User: The target is Stage V sporulation protein S from Streptomyces.

Target sequence: MDPKKENGADDAVFFVKSSTSATDLGAAVAHAIYARKNITLRAIGAGAINQAVKSVPIAQGYAGSRGHRLAMRPAFFTATVPEGEVSGLSFVVFDEAA

Starting binder: SLTEKEEIAALRAEAENLMRQAEQAKSPEEKNAILDKLESAVVVIMQALANASKEYKPEVRQIIADADRFIDKNRQ

Predicted starting complex, target first:
């Protein structure tokens, strides 16, 4: 997946790897919340899923002082890669407080 | 890598271009629209930071910090 590929102006889709910094990703999620983006984290494999999930409480740490309260909803997804199809988890991140 | 360096330079150039456009805006509405685009660019740059090699993380952090400071100074 090319990290420069974006869905739309209001969407922030983060492709997470096992090597992705959860701390840096958490800051990115917080900024996406500040910019009122529709946030999706996509992760294939246990390592990437760990980093994606950890990023949300880290983002909460950044965003809480501004009154945001983050939640996430997981779902299965399938991606097409050169080797065929792979499945993973997507996490929609949203602000419960408005 | 050279490809990573080039990608970071492109992100920096876009952020700097948006900051210049915001400085030249002729109305508050135009300026705020450009600042919204800069906020969106910052989100993309922060995604790049999360995946950046250790060598490039300080440079990417600086781009983000400069853009955030500009937004804070120029919004409202």
């Amino acid at each position: 997946m090319d990290p420069k590929k974006e869905n739309g102006a209001d969407d922030a889709v983060f492709f997470v790897k096992s090597s992705t910094s959860a701390t840096d990703l958490g800051a990115a999620v917080a900024h996406a919340i500040y910019a009122r983006k529709n946030i999706t984290l996509r992760a294939i494999g246990a390592g990437a899923i760990n980093q994606a999930v950890k990023s949300v409480p880290i983002a909460q740490g950044y965003a809480g002082s501004r009154g945001h309260r983050l939640a996430m909803r997981p779902a299965f997804f399938t991606a097409t890669v050169p080797e065929g199809e792979v499945s993973g988890l997507s996490f929609v991140v949203f602000d419960e407080a408005a | 890598s050279l490809t990573e360096k080039e990608e970071i330079a492109a992100l920096r150039a876009e952020a700097e271009n948006l900051m210049r456009q915001a400085e030249q805006a002729k109305s508050p509405e135009e300026k705020n629209a450009i600042l919204d685009k800069l906020e969106s660019a910052v989100v993309v740059i922060m995604q790049a930071l999360a995946n950046a090699s250790k060598e490039y993380k300080p440079e990417v952090r600086q781009i983000i910090a400069d853009a955030d400071r500009f937004i804070d100074k120029n919004r409202q």

Reply: No binder here has been made or tested, so every structure and binding effect is a prediction.

User: The starting binder is our reference. Its second helix holds M46 against target A27, A28 and H31. True or false: M46R changes predicted binding very little.

Reply: False; predicted binding deteriorates sharply, and no reliable complex emerges. A long, charged side chain probably suits this largely nonpolar patch poorly.

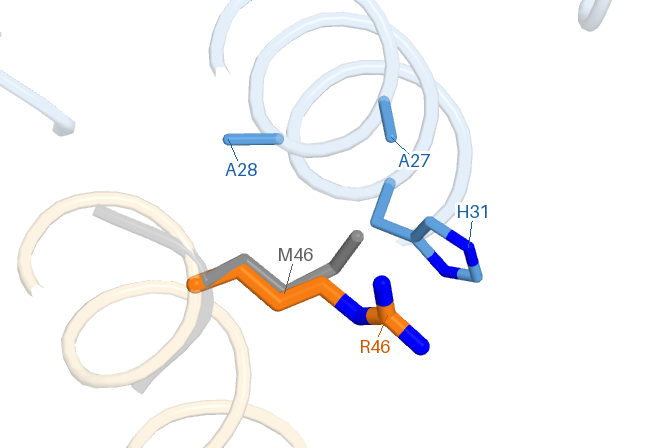
M46R beside target A27, A28 and H31, with the old side chain gray, the new one orange and target residues blue. In every panel, a dashed line is a polar contact in that particular model; a bond that most other predictions lack is treated as absent in the text.

User: Binder V44 grazes target E6, L49 rests against target D24, and D68 brushes target H31. What happens with V44I/L49P/D68G?

Reply: Binding probably deteriorates greatly, and the binder's placement becomes uncertain. Proline and glycine can both destabilize helices, but no single swap can be blamed.

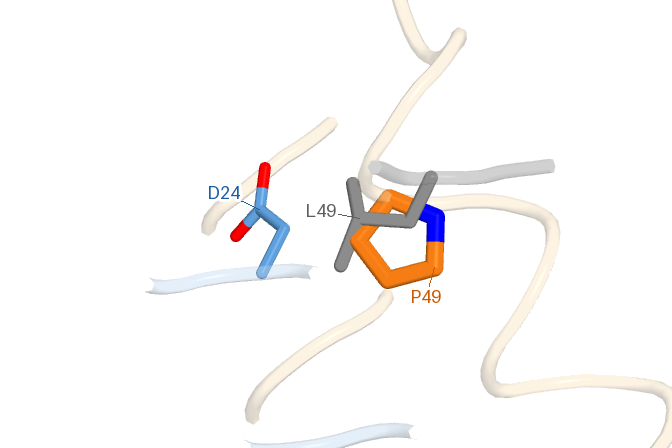
L49P beside target D24.

User: In which direction does L49N alone push binding, given the leucine's contact with target D24?

Reply: Upward, in the prediction. Asparagine hydrogen-bonds to D24, probably satisfying a carboxylate that leucine could only cover. This mutant becomes the reference.

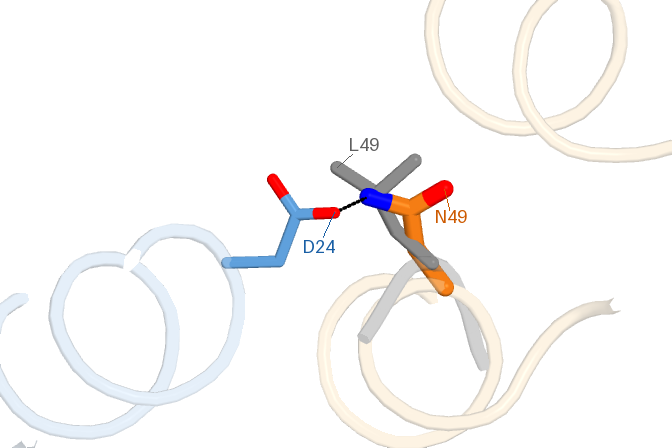
L49N beside target D24.

User: Binder V43 sits against target H31 and A32. True or false: V43W changes predicted binding very little.

Reply: False; predicted binding falls steeply, with no dependable pose. Tryptophan is likely too bulky to fit against this target helix.

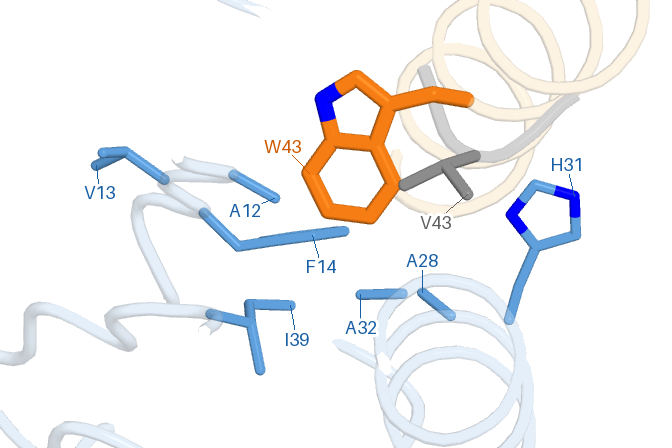
V43W among target residues including F14, A28, H31 and A32.

User: Binder N49 hydrogen-bonds to target D24. What happens with N49M?

Reply: Binding probably deteriorates a great deal. Methionine still reaches D24 but loses the hydrogen bond, again suggesting that this position needs a polar partner for the aspartate.

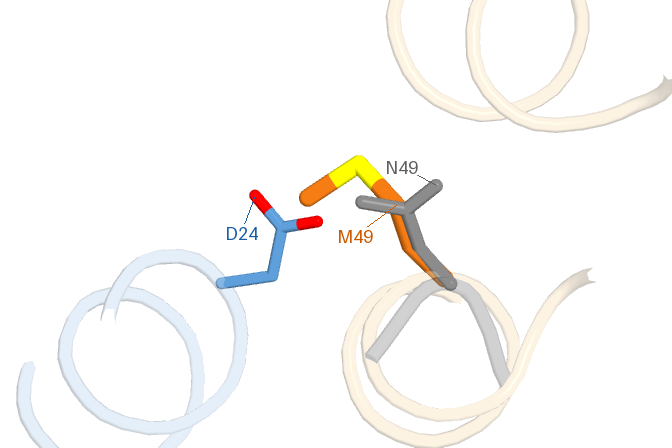
N49M beside target D24.

User: Binder Q47 hydrogen-bonds to the backbone of target V13 and leans on target F14. Which way does Q47G push binding?

Reply: Upward, as modelled. Glycine only skims target F14 and A28, but binder V43 now meets F14 and binder N51 meets target K17. Removing the side chain may let the helix settle more snugly. The reference now carries L49N/Q47G.

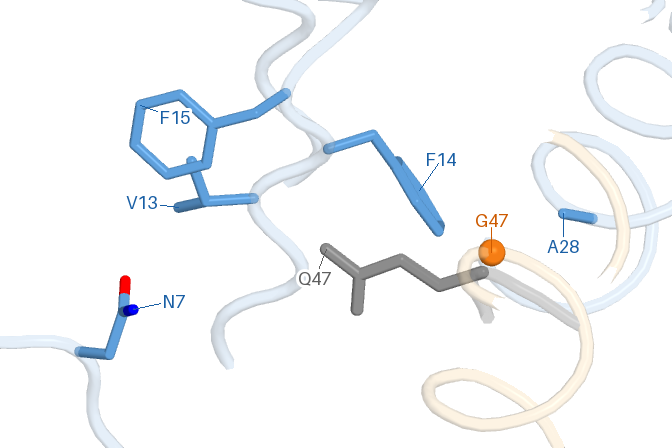
Q47G near target V13, F14, F15 and A28.

User: Binder A50 nestles against target D24 and L25, with a backbone-to-backbone hydrogen bond to target S21. True or false: A50G changes predicted binding very little.

Reply: False; predicted binding deteriorates heavily. The backbone bond survives, but the packing disappears, as does binder N49's hydrogen bond to D24. Alanine's methyl group seems to seat this part of the helix.

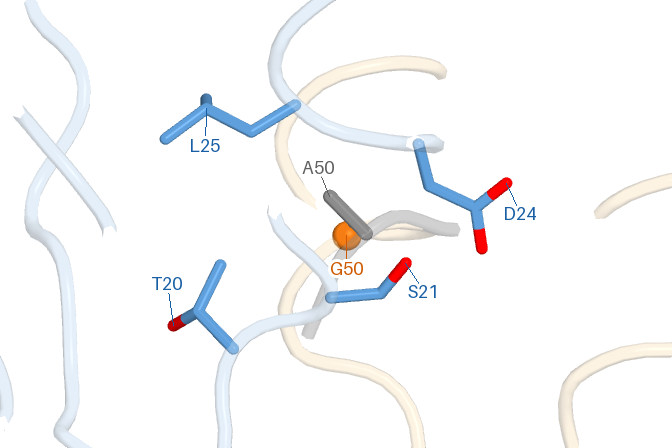
A50G near target T20, S21, D24 and L25.

User: Binder E39, also in the second helix, has no lasting target contact. What happens with E39M?

Reply: Binding probably stays level. Methionine reaches target A35, but that contact apparently adds little. The swap is not kept.

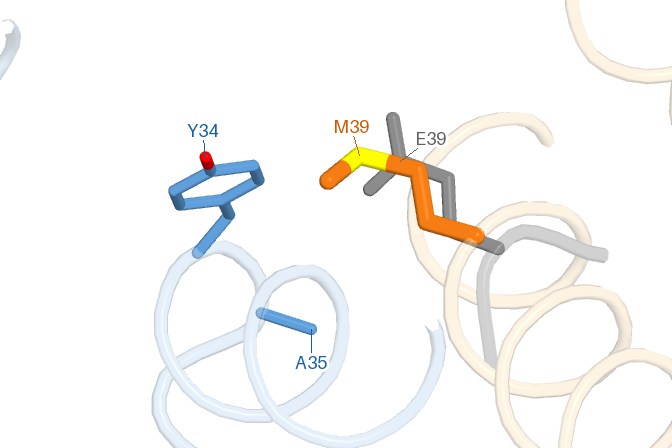
E39M beside target Y34 and A35.

User: Back at binder A50, next to target S21, D24 and L25, in which direction does A50Q push binding?

Reply: Far downward, by prediction, with no trustworthy docking. Since glycine also fares badly, the space seems sized for a methyl group.

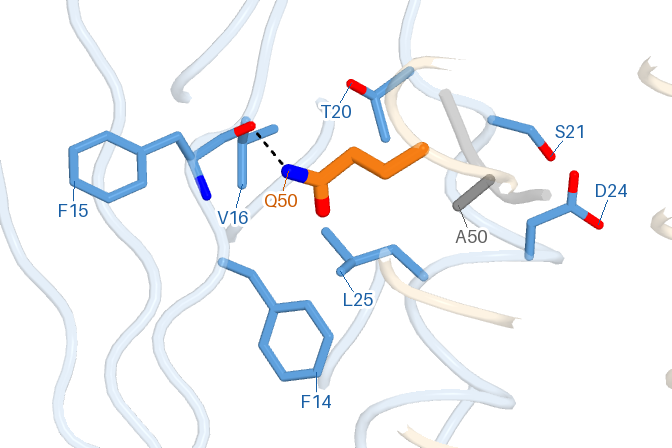
A50Q among target residues including T20, S21, D24 and L25.

User: Binder V43 touches target F14, H31 and A32, A50 touches target S21, D24 and L25, and third-helix K57 forms a salt bridge with D24. True or false: V43R/A50K/K57M changes predicted binding very little.

Reply: False; predicted binding is much worse and the pose is unresolved. Crowding at 43 or 50 and removal of K57's charge could each contribute.

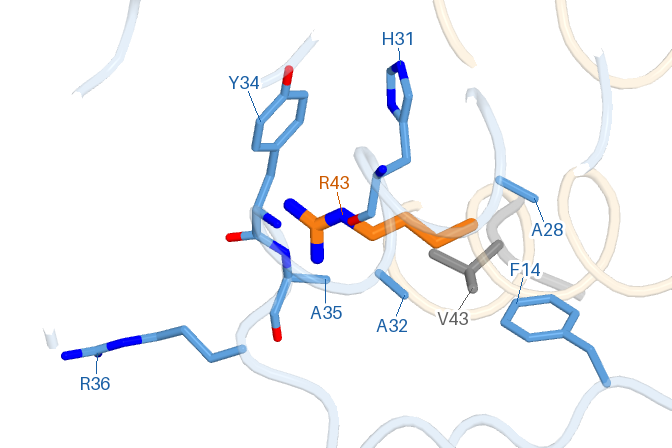
V43R, laid onto the earlier design's pose, near target F14, H31 and A32.

User: Binder N51 hydrogen-bonds to target T20 and the backbone of target F15, and touches target K17. What happens with N51Q?

Reply: Binding probably deteriorates. Glutamine keeps those hydrogen bonds but lies against T20 instead of K17, and binder N49 loses its bond to target D24. The extra length may nudge the helix out of position.

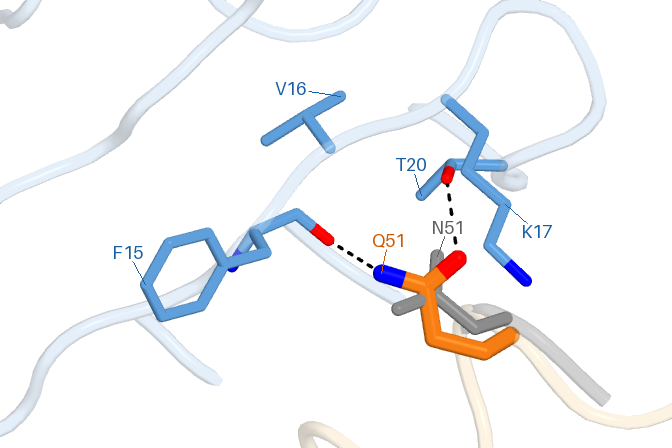
N51Q near target F15, V16, K17 and T20.

User: Binder A50 sits at target S21, D24 and L25, N51 at target F15, K17 and T20, and R61 forms a salt bridge with D24. Which way does A50Y/N51H/R61Q push binding?

Reply: Steeply downward in the prediction, leaving no credible complex. Tyrosine at the tight position 50 is a plausible cause, though the swaps cannot be separated.

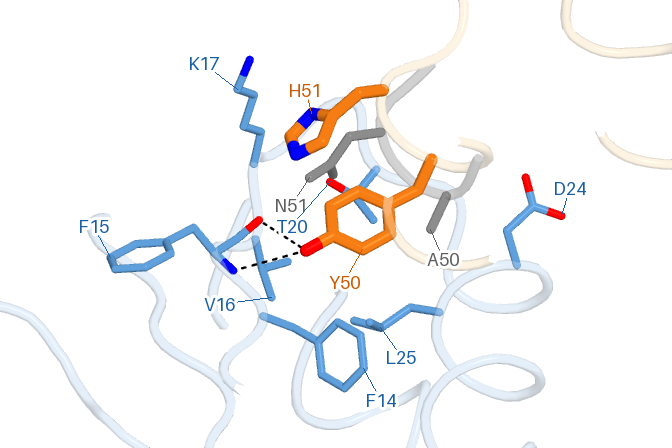
A50Y/N51H among target residues including F15, K17, T20, D24 and L25.

User: Binder E39 lacks a stable contact, M46 covers target A27, A28 and H31, and N49 hydrogen-bonds to target D24. True or false: E39M/M46A/N49K changes predicted binding very little.

Reply: False; predicted binding improves. M39 lies against target Y34 and A35, A46 touches A28, and K49 rests against D24 in a salt bridge. Binder V42 now touches target H31 and binder D68 hydrogen-bonds to it, while binder R61 loses its bridge to D24.

A smaller residue at 46 may make room around H31, and lysine complements the aspartate's charge. E39M alone was neutral, but the gain cannot be assigned to any one swap. All three enter the reference.

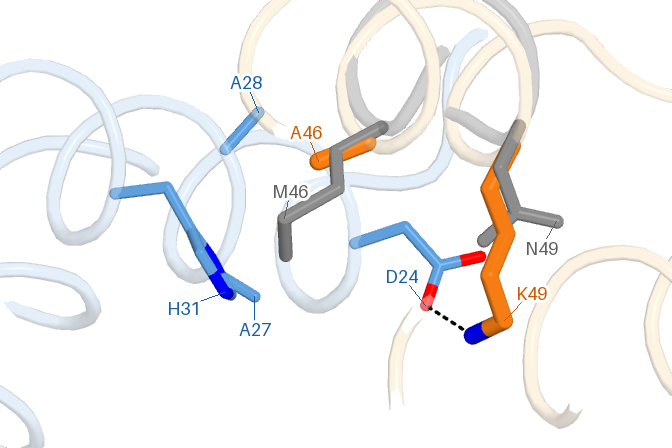
M46A/N49K near target D24, A27, A28 and H31.

User: Binder E7, in the first helix, makes no persistent target contact. What happens with E7D?

Reply: Binding probably stays level. Aspartate keeps the charge and likewise finds no steady partner. The reference is unchanged.

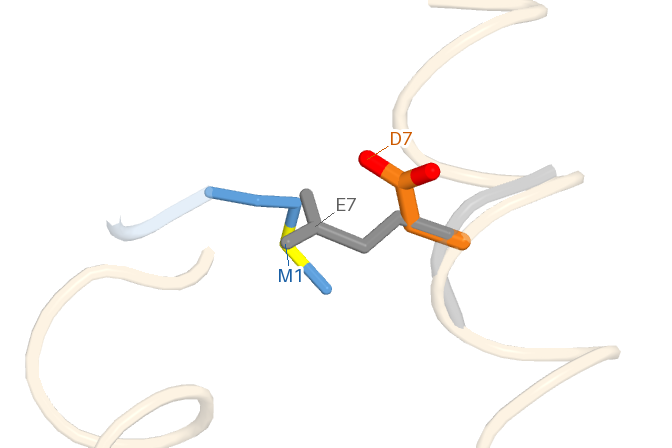
E7D with target M1.

User: Binder V43 still meets target F14, H31 and A32. In which direction does V43F push binding?

Reply: Strongly downward, as computed. Phenylalanine keeps H31 and A32 and reaches target A12 and K37, but loses F14. Binder A46 gains contact with H31, while binder N51 loses its bond to target F15's backbone. The ring probably displaces the helix, consistent with tryptophan's poor showing.

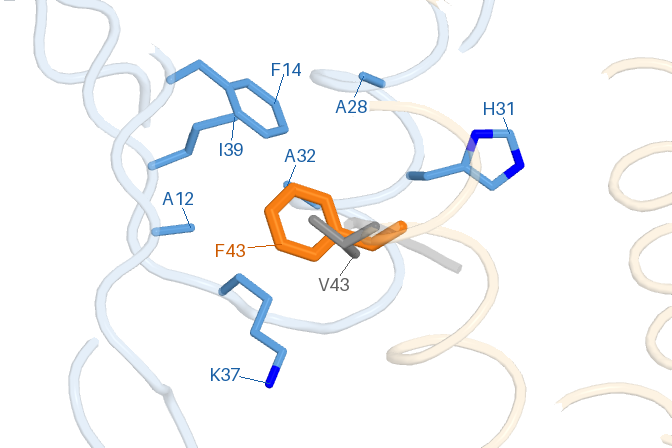
V43F among target residues including A12, F14, H31, A32 and K37.

User: Binder A46 touches target A28, N51 hydrogen-bonds to target F15 and T20, and D68 hydrogen-bonds to target H31. True or false: A46F/N51D/D68N changes predicted binding very little.

Reply: False; predicted binding drops drastically, and no convincing arrangement is found. Phenylalanine may crowd A28, and aspartate lacks asparagine's hydrogen-bond donor, but the individual effects are unknown.

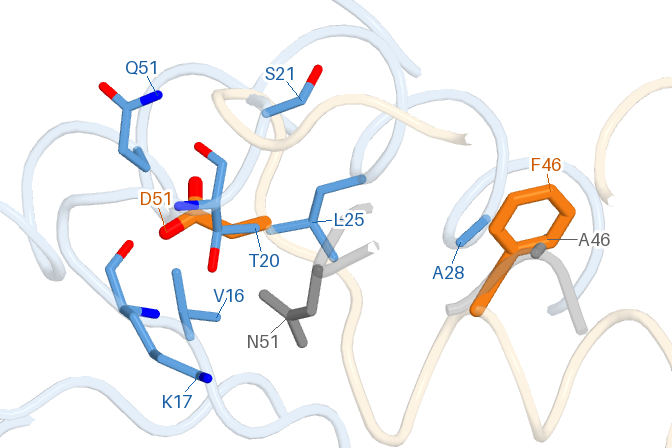
A46F/N51D, laid onto the earlier design's pose, near target K17, T20, L25 and A28.

User: Which design comes out best, and what does this target want?

Reply: The best carries E39M/M46A/Q47G/L49K relative to the start. It is predicted to bind far better, with a confidently modelled interface.

Final binder: SLTEKEEIAALRAEAENLMRQAEQAKSPEEKNAILDKLMSAVVVIAGAKANASKEYKPEVRQIIADADRFIDKNRQ

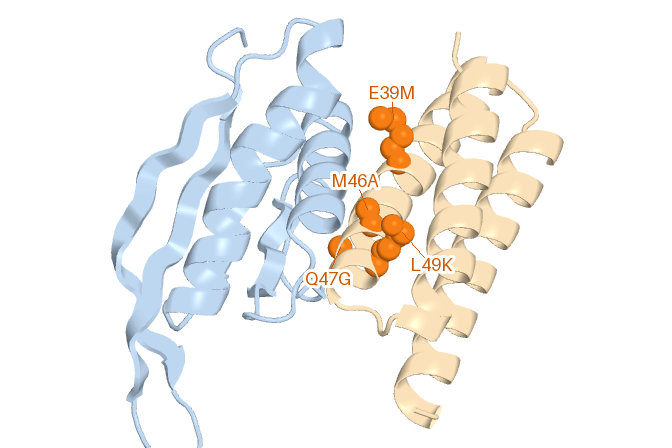
The final complex, with the target pale blue, the binder pale orange and side chains that differ from the start as orange spheres.

The predictions favor a second helix with compact side chains along its contact face: valine at binder 43 against target F14, H31 and A32, glycine at 47, and alanine at 50 against target D24 and L25. Alanine at 46 suits target A28, though it appears only alongside other swaps.

Polar partners surround this patch. Target D24 favors asparagine or lysine at binder 49 and also pairs with binder K57. Binder N51 bonds to target F15 and T20, and does better than the longer glutamine. Binder S40 bonds to target K37, and binder D68 to target H31, which binder V42 also touches, but their individual worth is untested. Methionine at binder 39 adds little by itself.

The predictions argue against aromatic rings at binder 43, arginine at 46, nonpolar side chains at 49, and either shrinking or enlarging the alanine at 50.